The target is an ArnR1-like winged helix-turn-helix domain-containing protein from Methanomicrobiales.

Target sequence: MNDPGMEEQIFETAIRMQLCGKKTLEMTFSPRRIRVLLPPKRMLASESQVPVSKVTAFLAEMEQKNLIHAEQRGGMWSTEKGNRIIAGLLATKYRKEAAEVLGETVLRDLLKRL

Starting nanobody binder, numbered sequentially rather than by an antibody scheme: QVQLQESGGGLVQAGGSLRLSCAASAALSEFDWVGWYRQAPGKERAAAAAASSEGYTIAADSVKGRFTISRDNAKNTVYLQMNSLKPEDTAVYYCAAIDFEEPVEFYWGQGTQVTVSS

Structure prediction before any mutation:
Amino acid sequence: MNDPGMEEQIFETAIRMQLCGKKTLEMTFSPRRIRVLLPPKRMLASESQVPVSKVTAFLAEMEQKNLIHAEQRGGMWSTEKGNRIIAGLLATKYRKEAAEVLGETVLRDLLKRL
Amino acid sequence: QVQLQESGGGLVQAGGSLRLSCAASAALSEFDWVGWYRQAPGKERAAAAAASSEGYTIAADSVKGRFTISRDNAKNTVYLQMNSLKPEDTAVYYCAAIDFEEPVEFYWGQGTQVTVSS
């Protein structure tokens, strides 16, 4: 039986922390580019109950796969490829929470663009 | 137009297993996500499990560890293996394919009933 990979779990943890915890979704939104900000790795590790060193290794692997991009001083952001996973989470598992935070109209527009 | 056809539903005792199948009329690689939604009586349709074209999977917490989604690209078929079934898993299960091209398209099957008796 195959559990979801750690990449999906990192994105899922990030989305859950923001939509269910903070009740926000932080992103840059422009005509041809959307980036979603990931929580700091220490918060991801605490929420996942996984050592920071393991989260660091998974994030490095995700960056190698072009799922996220670390800015030198600006945090960790999703890429276009990572956005496909995030859109899946917003359209499926977290649809209700996303609609509560964003509203149905904004959520629908976001799913078109991610 | 994409056609999705579910099969494998039925009546099963609690603790039992079922395997749902969804045959697609188009290549599964044409969709960003394929998966299964379910709608219990009196409830809204909700995602149960989904898989991306790149092998990522998502599952509702209530089915995690019990349901496994898989794909057979050669047969254009998506499977949902449901183990350790509980009465609360009773629902109509819909196959869905999601294409995030503009506009975002959701394609739905007609549904298959799963009933779990206690």

All structures and outcomes here are computed predictions, not experimental measurements.

Trial 1. True or false: editing Y to A at position 56 and A to D at position 59, both in the binder's CDR2, strengthens binding.

Result: False; predicted binding is weaker, so the parent sequence, meaning the best design so far, stays. Y56 rests against target E7, E8, L67 and I85, and the backbone of A59 hydrogen-bonds to target K93. The variant has no reliable modelled pose, and either edit could be responsible.

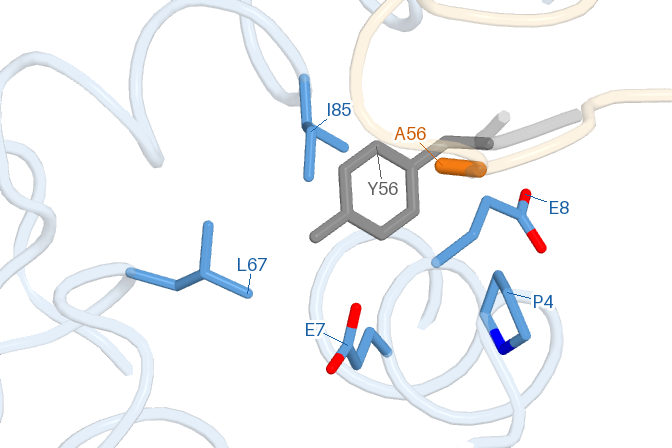
Y to A at position 56 near target E7, E8, L67 and I85, with the old side chain gray, the new one orange and target residues blue. Dashes in these pictures mark polar contacts in a single prediction; the text goes by what most predictions agree on, which may be fewer bonds.

Trial 2. A colleague expects A to E at position 59 with F to R at position 106 (CDR3) to weaken binding. Do you agree?

Result: The prediction agrees with your colleague. F106 only grazes target A91, and A59 binds through its backbone. With both side chains charged, no convincing complex emerges; these modest contacts do not show why.

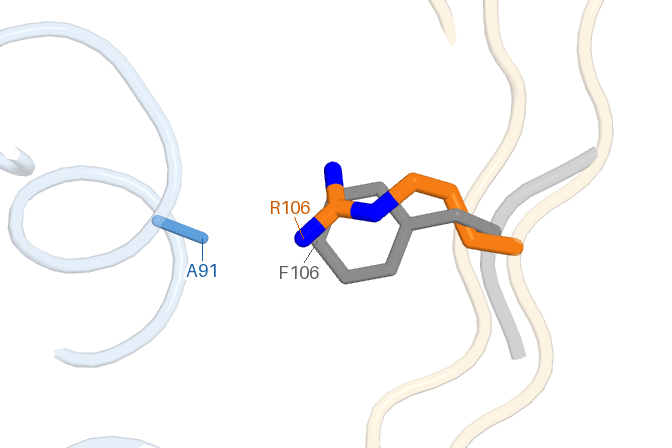
F to R at position 106 near target A91, with the variant laid onto the parent's pose.

Trial 3. Is binding worse or better with Y to G at position 56?

Result: Worse, by prediction, with no dependable pose. Glycine removes the ring that covers target L67 and I85 and loosens the backbone, suggesting that this patch needs a substantial side chain.

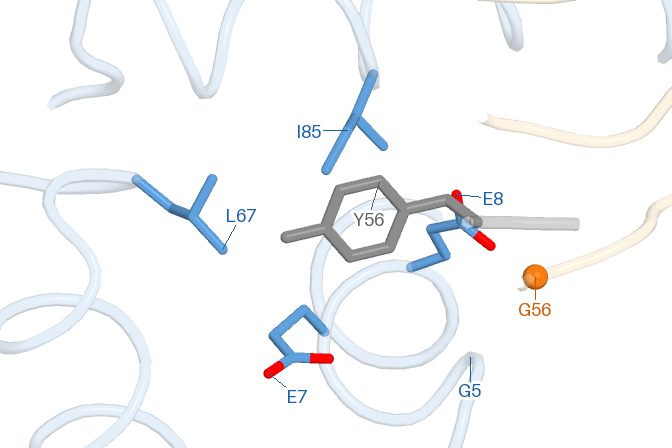
Y to G at position 56 near target E7, E8, L67 and I85.

Trial 4. Which binds more tightly, the parent sequence or a variant with I to L at position 58 (CDR2) and F to G at position 100 (CDR3)?

Result: The parent sequence, as modelled. I58 contacts target G88, L89 and K93, while F100 lies on A87, G88 and A91. Such small helix residues leave room for a ring, so losing F100 may matter, but the variant's pose is uncertain and the edits cannot be separated.

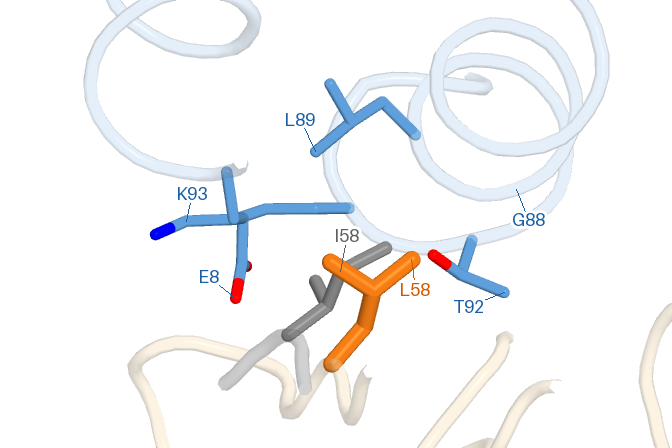
I to L at position 58 near target G88, L89, T92 and K93.

Trial 5. For binding, is E to Y at position 102, in CDR3, an upgrade or a downgrade?

Result: A predicted downgrade, without a trustworthy pose. E102 has only marginal contact with target K112. Losing a negative charge near that lysine may matter, though the contact alone explains little.

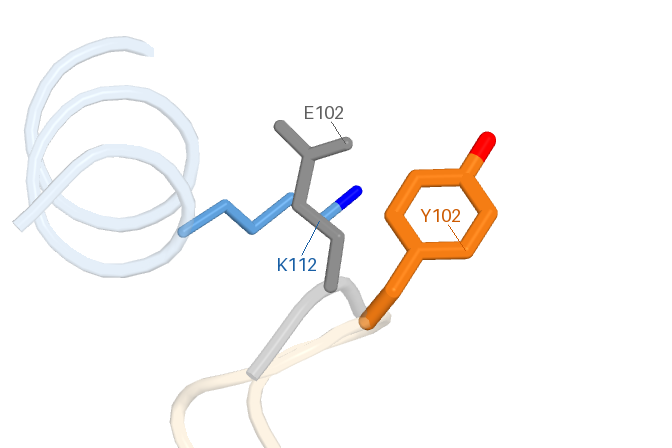
E to Y at position 102 near target K112.

Trial 6. Do Y to R at position 56 and I to V at position 58 make a poorer binder?

Result: Yes, a poorer one is predicted. Arginine might seem suited to target E7 and E8, but it gives up the ring over L67 and I85, while valine offers less to L89. No reliable pose shows which matters.

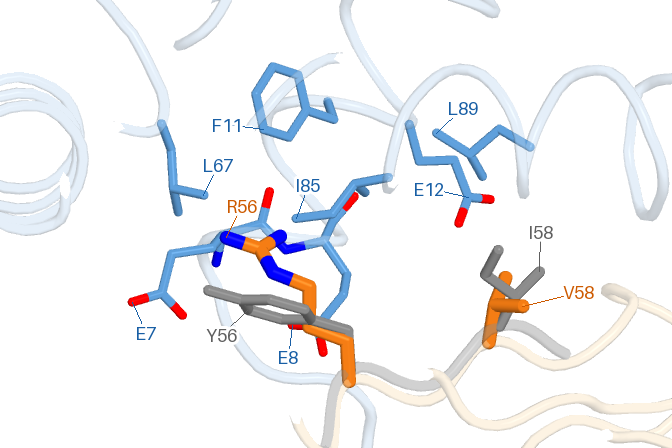
Y to R at position 56 and I to V at position 58, laid onto the parent's pose near target E7, E8, I85 and L89.

Trial 7. True or false: Y to I at position 56 strengthens binding.

Result: False; computed binding weakens, and the pose becomes uncertain. Isoleucine is hydrophobic but compact and branched. Spanning target E7, E8, L67 and I85 probably takes a broad, flat ring.

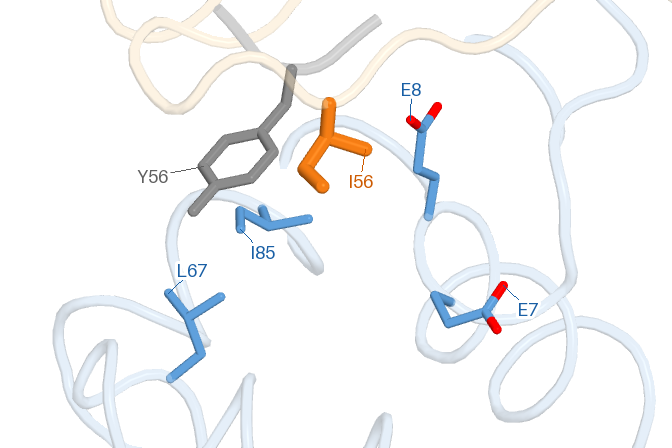
Y to I at position 56 near target E7, E8, L67 and I85.

Trial 8. Your colleague thinks E to D at position 54 (CDR2) with I to N at position 58 binds more poorly. Is that so?

Result: No, predicted binding is comparable, and the parent sequence stays. Binder position 54 goes from brushing target K81 to brushing R84. N58 keeps L89 and K93, loses G88 and hydrogen-bonds to target T92, which binder A50 now touches too. These gains may offset the lost packing.

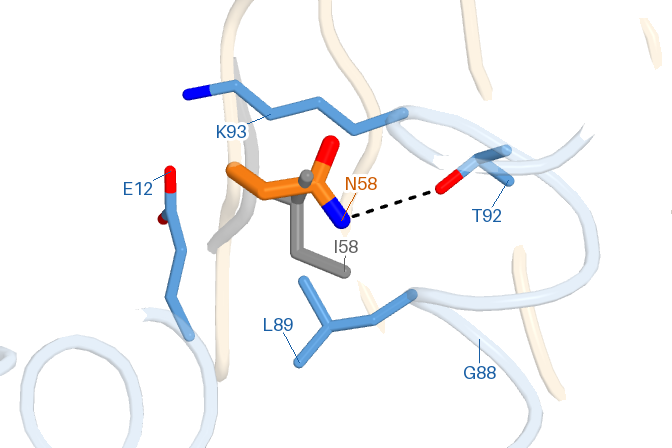
I to N at position 58 near target G88, L89, T92 and K93.

Trial 9. Is binding worse or better with F to Y at position 106?

Result: Better, as computed, and this variant becomes the parent sequence. Phenylalanine only skims target A91, whereas tyrosine hydrogen-bonds to its backbone. The added hydroxyl likely anchors the ring. Elsewhere, binder E54 settles against target R84, and binder Y37 loses contact with T92.

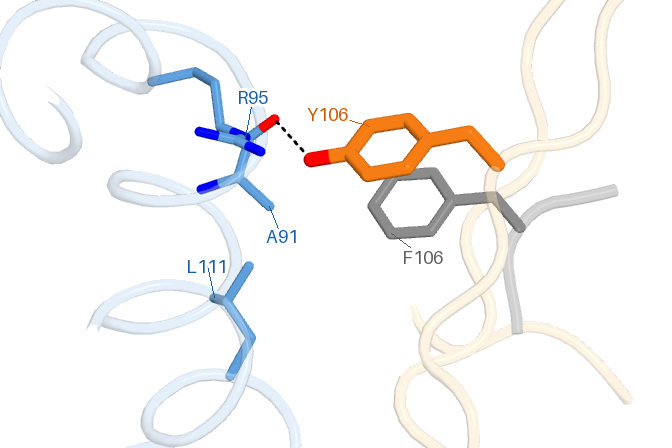
F to Y at position 106 near target A91, R95 and L111.

Trial 10. Which binds more tightly, the parent sequence or a variant with D to H at position 32 (CDR1) and Y to W at position 56?

Result: The variant, by a large predicted margin, and both edits carry forward. In this parent D32 has no steady contact, whereas H32 lies against target R84 and hydrogen-bonds to its backbone. Y56 here touches E8 and I85; the larger W56 also reaches L67, K81 and R84. Binder W33 gains target I85, and A50 gains T92. The new rings plausibly cover the helix more fully, but this trial cannot divide the credit.

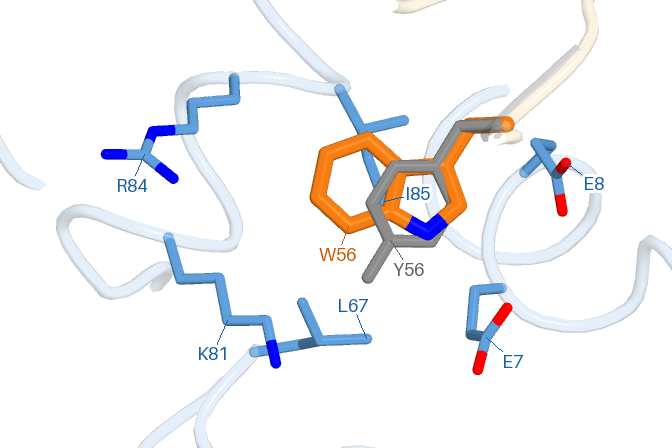
Y to W at position 56 near target E8, L67, K81, R84 and I85.

Trial 11. Are W to S at position 56 and I to V at position 58 together an upgrade or a downgrade?

Result: A large predicted downgrade, with no credible pose. Serine cannot match tryptophan's reach from target E8 to I85, and valine trims the side chain facing G88 and L89. Either loss could contribute.

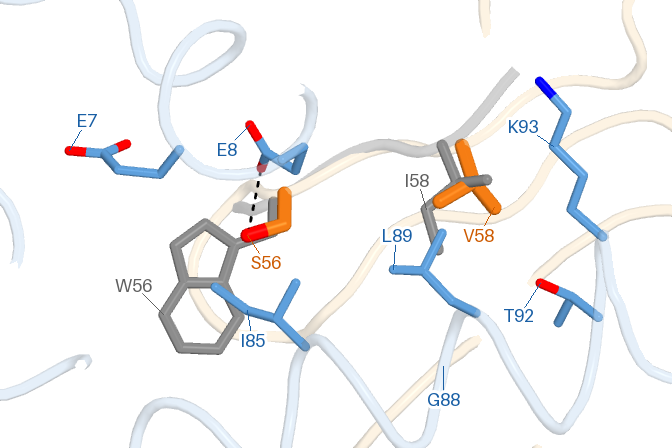
W to S at position 56 and I to V at position 58 near target E8, I85, G88 and L89.

Trial 12. Do H to D at position 32 and A to V at position 59 make a poorer binder?

Result: Yes, far poorer by prediction. V59 keeps the backbone hydrogen bond to target K93, but D32 loses histidine's hold on R84, and binder W33 loses I85. The contacts point toward position 32 without isolating it.

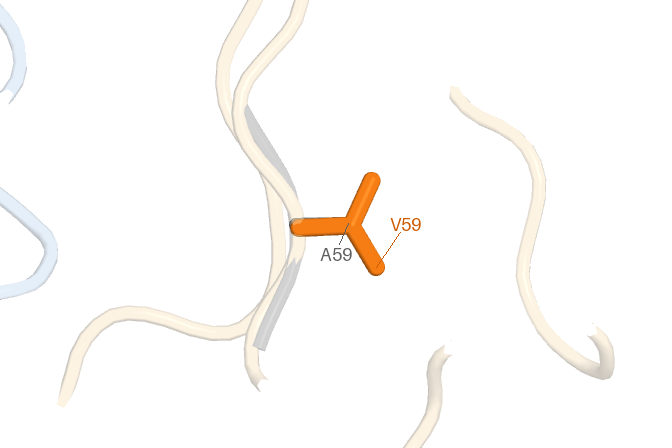
A to V at position 59, with no target residue close enough to be drawn.

Trial 13. True or false: I to V at position 58, alone, strengthens binding.

Result: False; predicted binding is much weaker, with no reliable pose. Valine is just one carbon smaller, yet it may fall short in the space by target G88, L89 and K93. The asparagine tolerated in trial 8 extends further and adds a hydrogen bond. This result also means that trials 6 and 11 cannot be pinned on position 56.

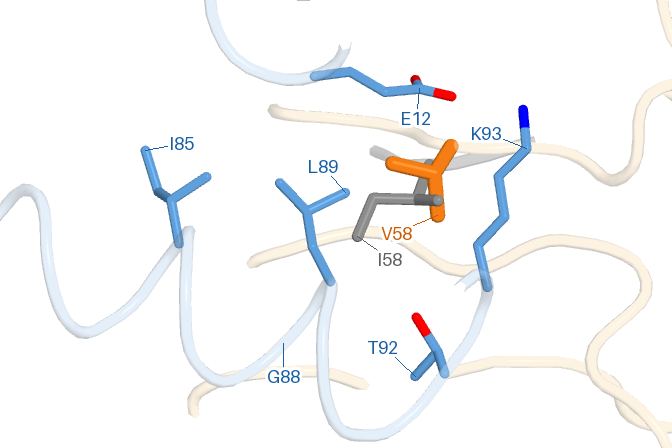
I to V at position 58 near target G88, L89, T92 and K93.

Trial 14. A colleague suspects that E to S at position 54 with W to G at position 56 weakens binding. What is your view?

Result: The prediction supports your colleague, and the drop is large. The edits remove E54's salt bridge with target R84 and all of W56's side-chain packing. No convincing pose remains, echoing the glycine in trial 3.

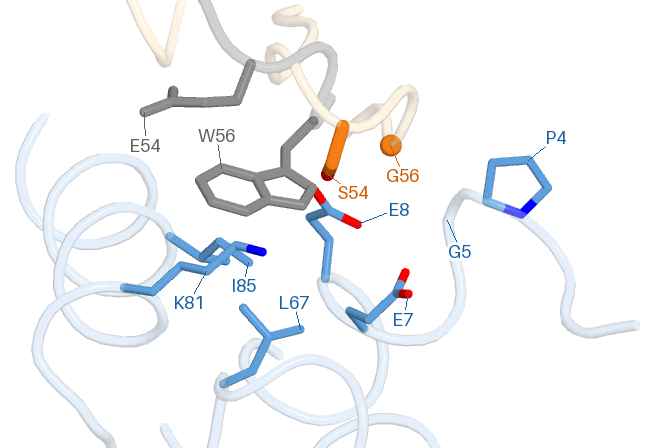
E to S at position 54 and W to G at position 56 near target E8, L67, K81 and I85.

Trial 15. Is binding worse or better with T to Y at position 57 (CDR2) and F to D at position 100?

Result: Much worse, as computed. T57's backbone hydrogen-bonds to target E8, and F100 covers A87, A91 and L111. A charge is likely unwelcome on that nonpolar patch, but the pose is uncertain and the bulky Y57 may also interfere.

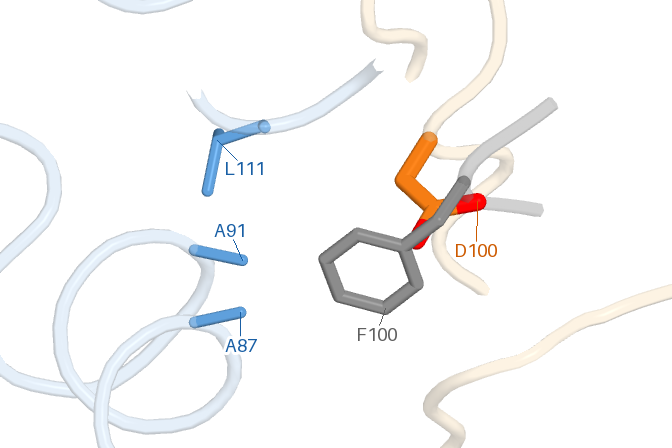
F to D at position 100 near target A87, A91 and L111.

Trial 16. Which binds more tightly, the parent sequence or a variant with A to I at position 59 and V to F at position 104 (CDR3)?

Result: The variant is predicted to, and it becomes the parent sequence. I59 keeps the backbone bond to target K93 and reaches P4. F104 keeps valine's contacts with L111 and K112 and adds a backbone hydrogen bond to R108. Binder W56 gains target E7, although W33 loses I85 and binder K64 loses a salt bridge with E12. Larger hydrophobic side chains may extend the interface, but neither edit earns the credit alone.

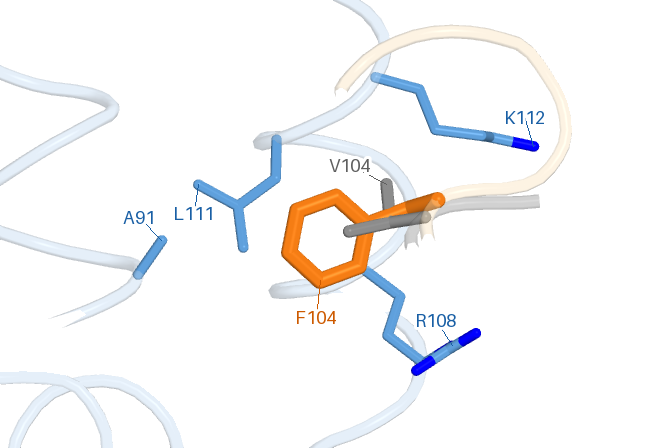
V to F at position 104 near target A91, R108, L111 and K112.

Trial 17. Is H to D at position 32, alone, an upgrade or a downgrade?

Result: A large downgrade in predicted binding. H32 both lies against target R84 and hydrogen-bonds to it; D32 forms a salt bridge instead. Binder W56 loses E7, while E54 and F104 add packing on R84 and R108 respectively. Histidine's ring apparently serves this arginine better than an opposite charge, perhaps because a salt bridge must compete with water.

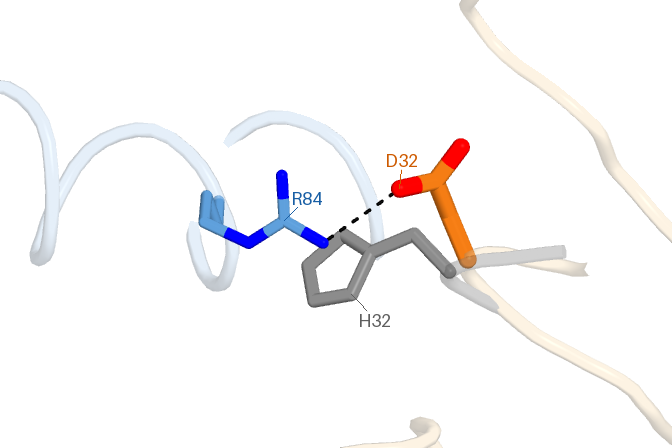
H to D at position 32 near target R84.

Trial 18. Do I to V at position 58 and Y to E at position 106 make a poorer binder?

Result: Yes, a far poorer one in the model. V58 loses target G88. Y106 hydrogen-bonds to R95 and the backbone of A91, whereas E106 offers only a salt bridge with R95. Other contacts shift: binder E101 replaces E54 in pairing with R84, and I59 loses P4. Because valine is costly alone, the effect of E106 remains unclear.

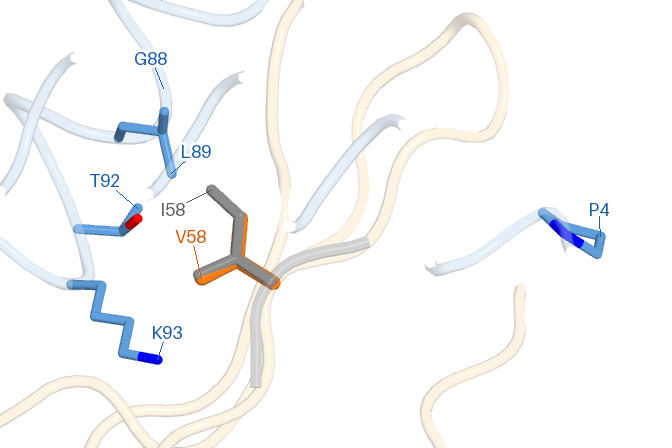
I to V at position 58 near target G88, L89, T92 and K93.

Trial 19. True or false: H to D at position 32 with F to V at position 104 strengthens binding.

Result: False; computed binding is far weaker. D32 makes no lasting contact with target R84, and V104 keeps L111 and K112 but loses the backbone bond to R108. Binder A50 also loses T92, and W56 loses K81. The edit at position 32 could account for the drop, so the value of F104 is unresolved.

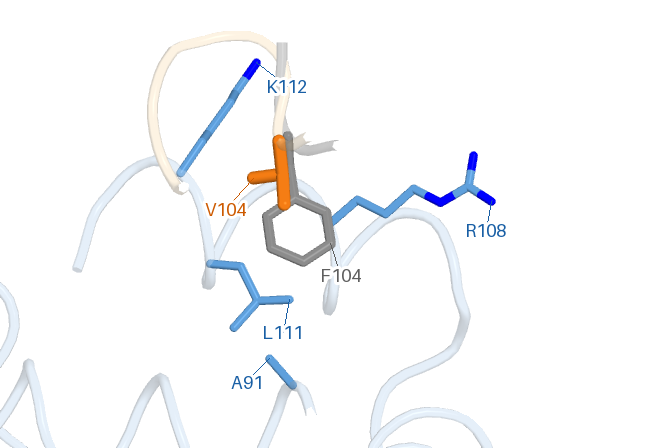
F to V at position 104 near target A91, R108, L111 and K112.

The best design overall comes from trial 16 and carries H32, W56, I59, F104 and Y106. It is predicted to bind far better than the starting nanobody, with a confidently modelled interface.

Final sequence: QVQLQESGGGLVQAGGSLRLSCAASAALSEFHWVGWYRQAPGKERAAAAAASSEGWTIIADSVKGRFTISRDNAKNTVYLQMNSLKPEDTAVYYCAAIDFEEPFEYYWGQGTQVTVSS

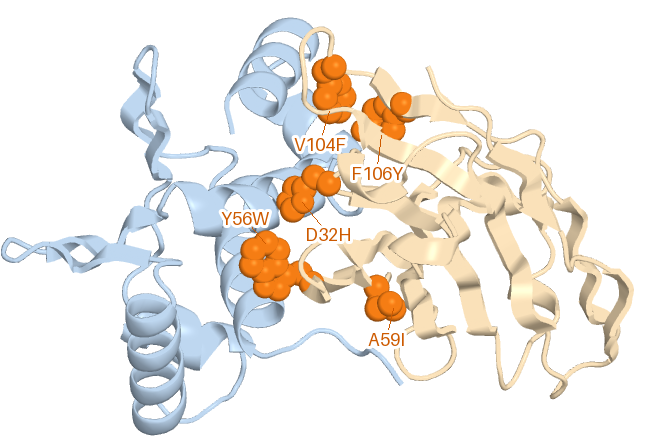
The whole final complex, with the target pale blue, the binder pale orange and side chains that differ from the start as orange spheres.

The predictions favor a binder that covers the target helix around R84 to A91 with rings and well-fitted hydrophobic side chains. Binder position 56 calls for a broad aromatic, with tryptophan in the best design spanning target E7, E8, L67, K81, R84 and I85. Position 32 favors histidine against R84, alongside the E54 salt bridge. Position 58 favors isoleucine by G88 and L89, though asparagine is tolerated in one pairing. Position 106 favors tyrosine, which hydrogen-bonds to A91 and R95.

Around these, the predictions support I59 and F104 as a pair, reaching target P4, L111 and K112, and keeping the acidic E102 near K112. F100 on its nonpolar patch also looks worth keeping, although it is never edited alone. Binder W33 and Y37 add hydrogen bonds to the target backbone.

The edits to avoid are small or nonaromatic side chains at position 56, valine at 58, aspartate at 32 and tyrosine at 102. Trading a well-placed ring for a charge is not favored, even when that charge forms a salt bridge.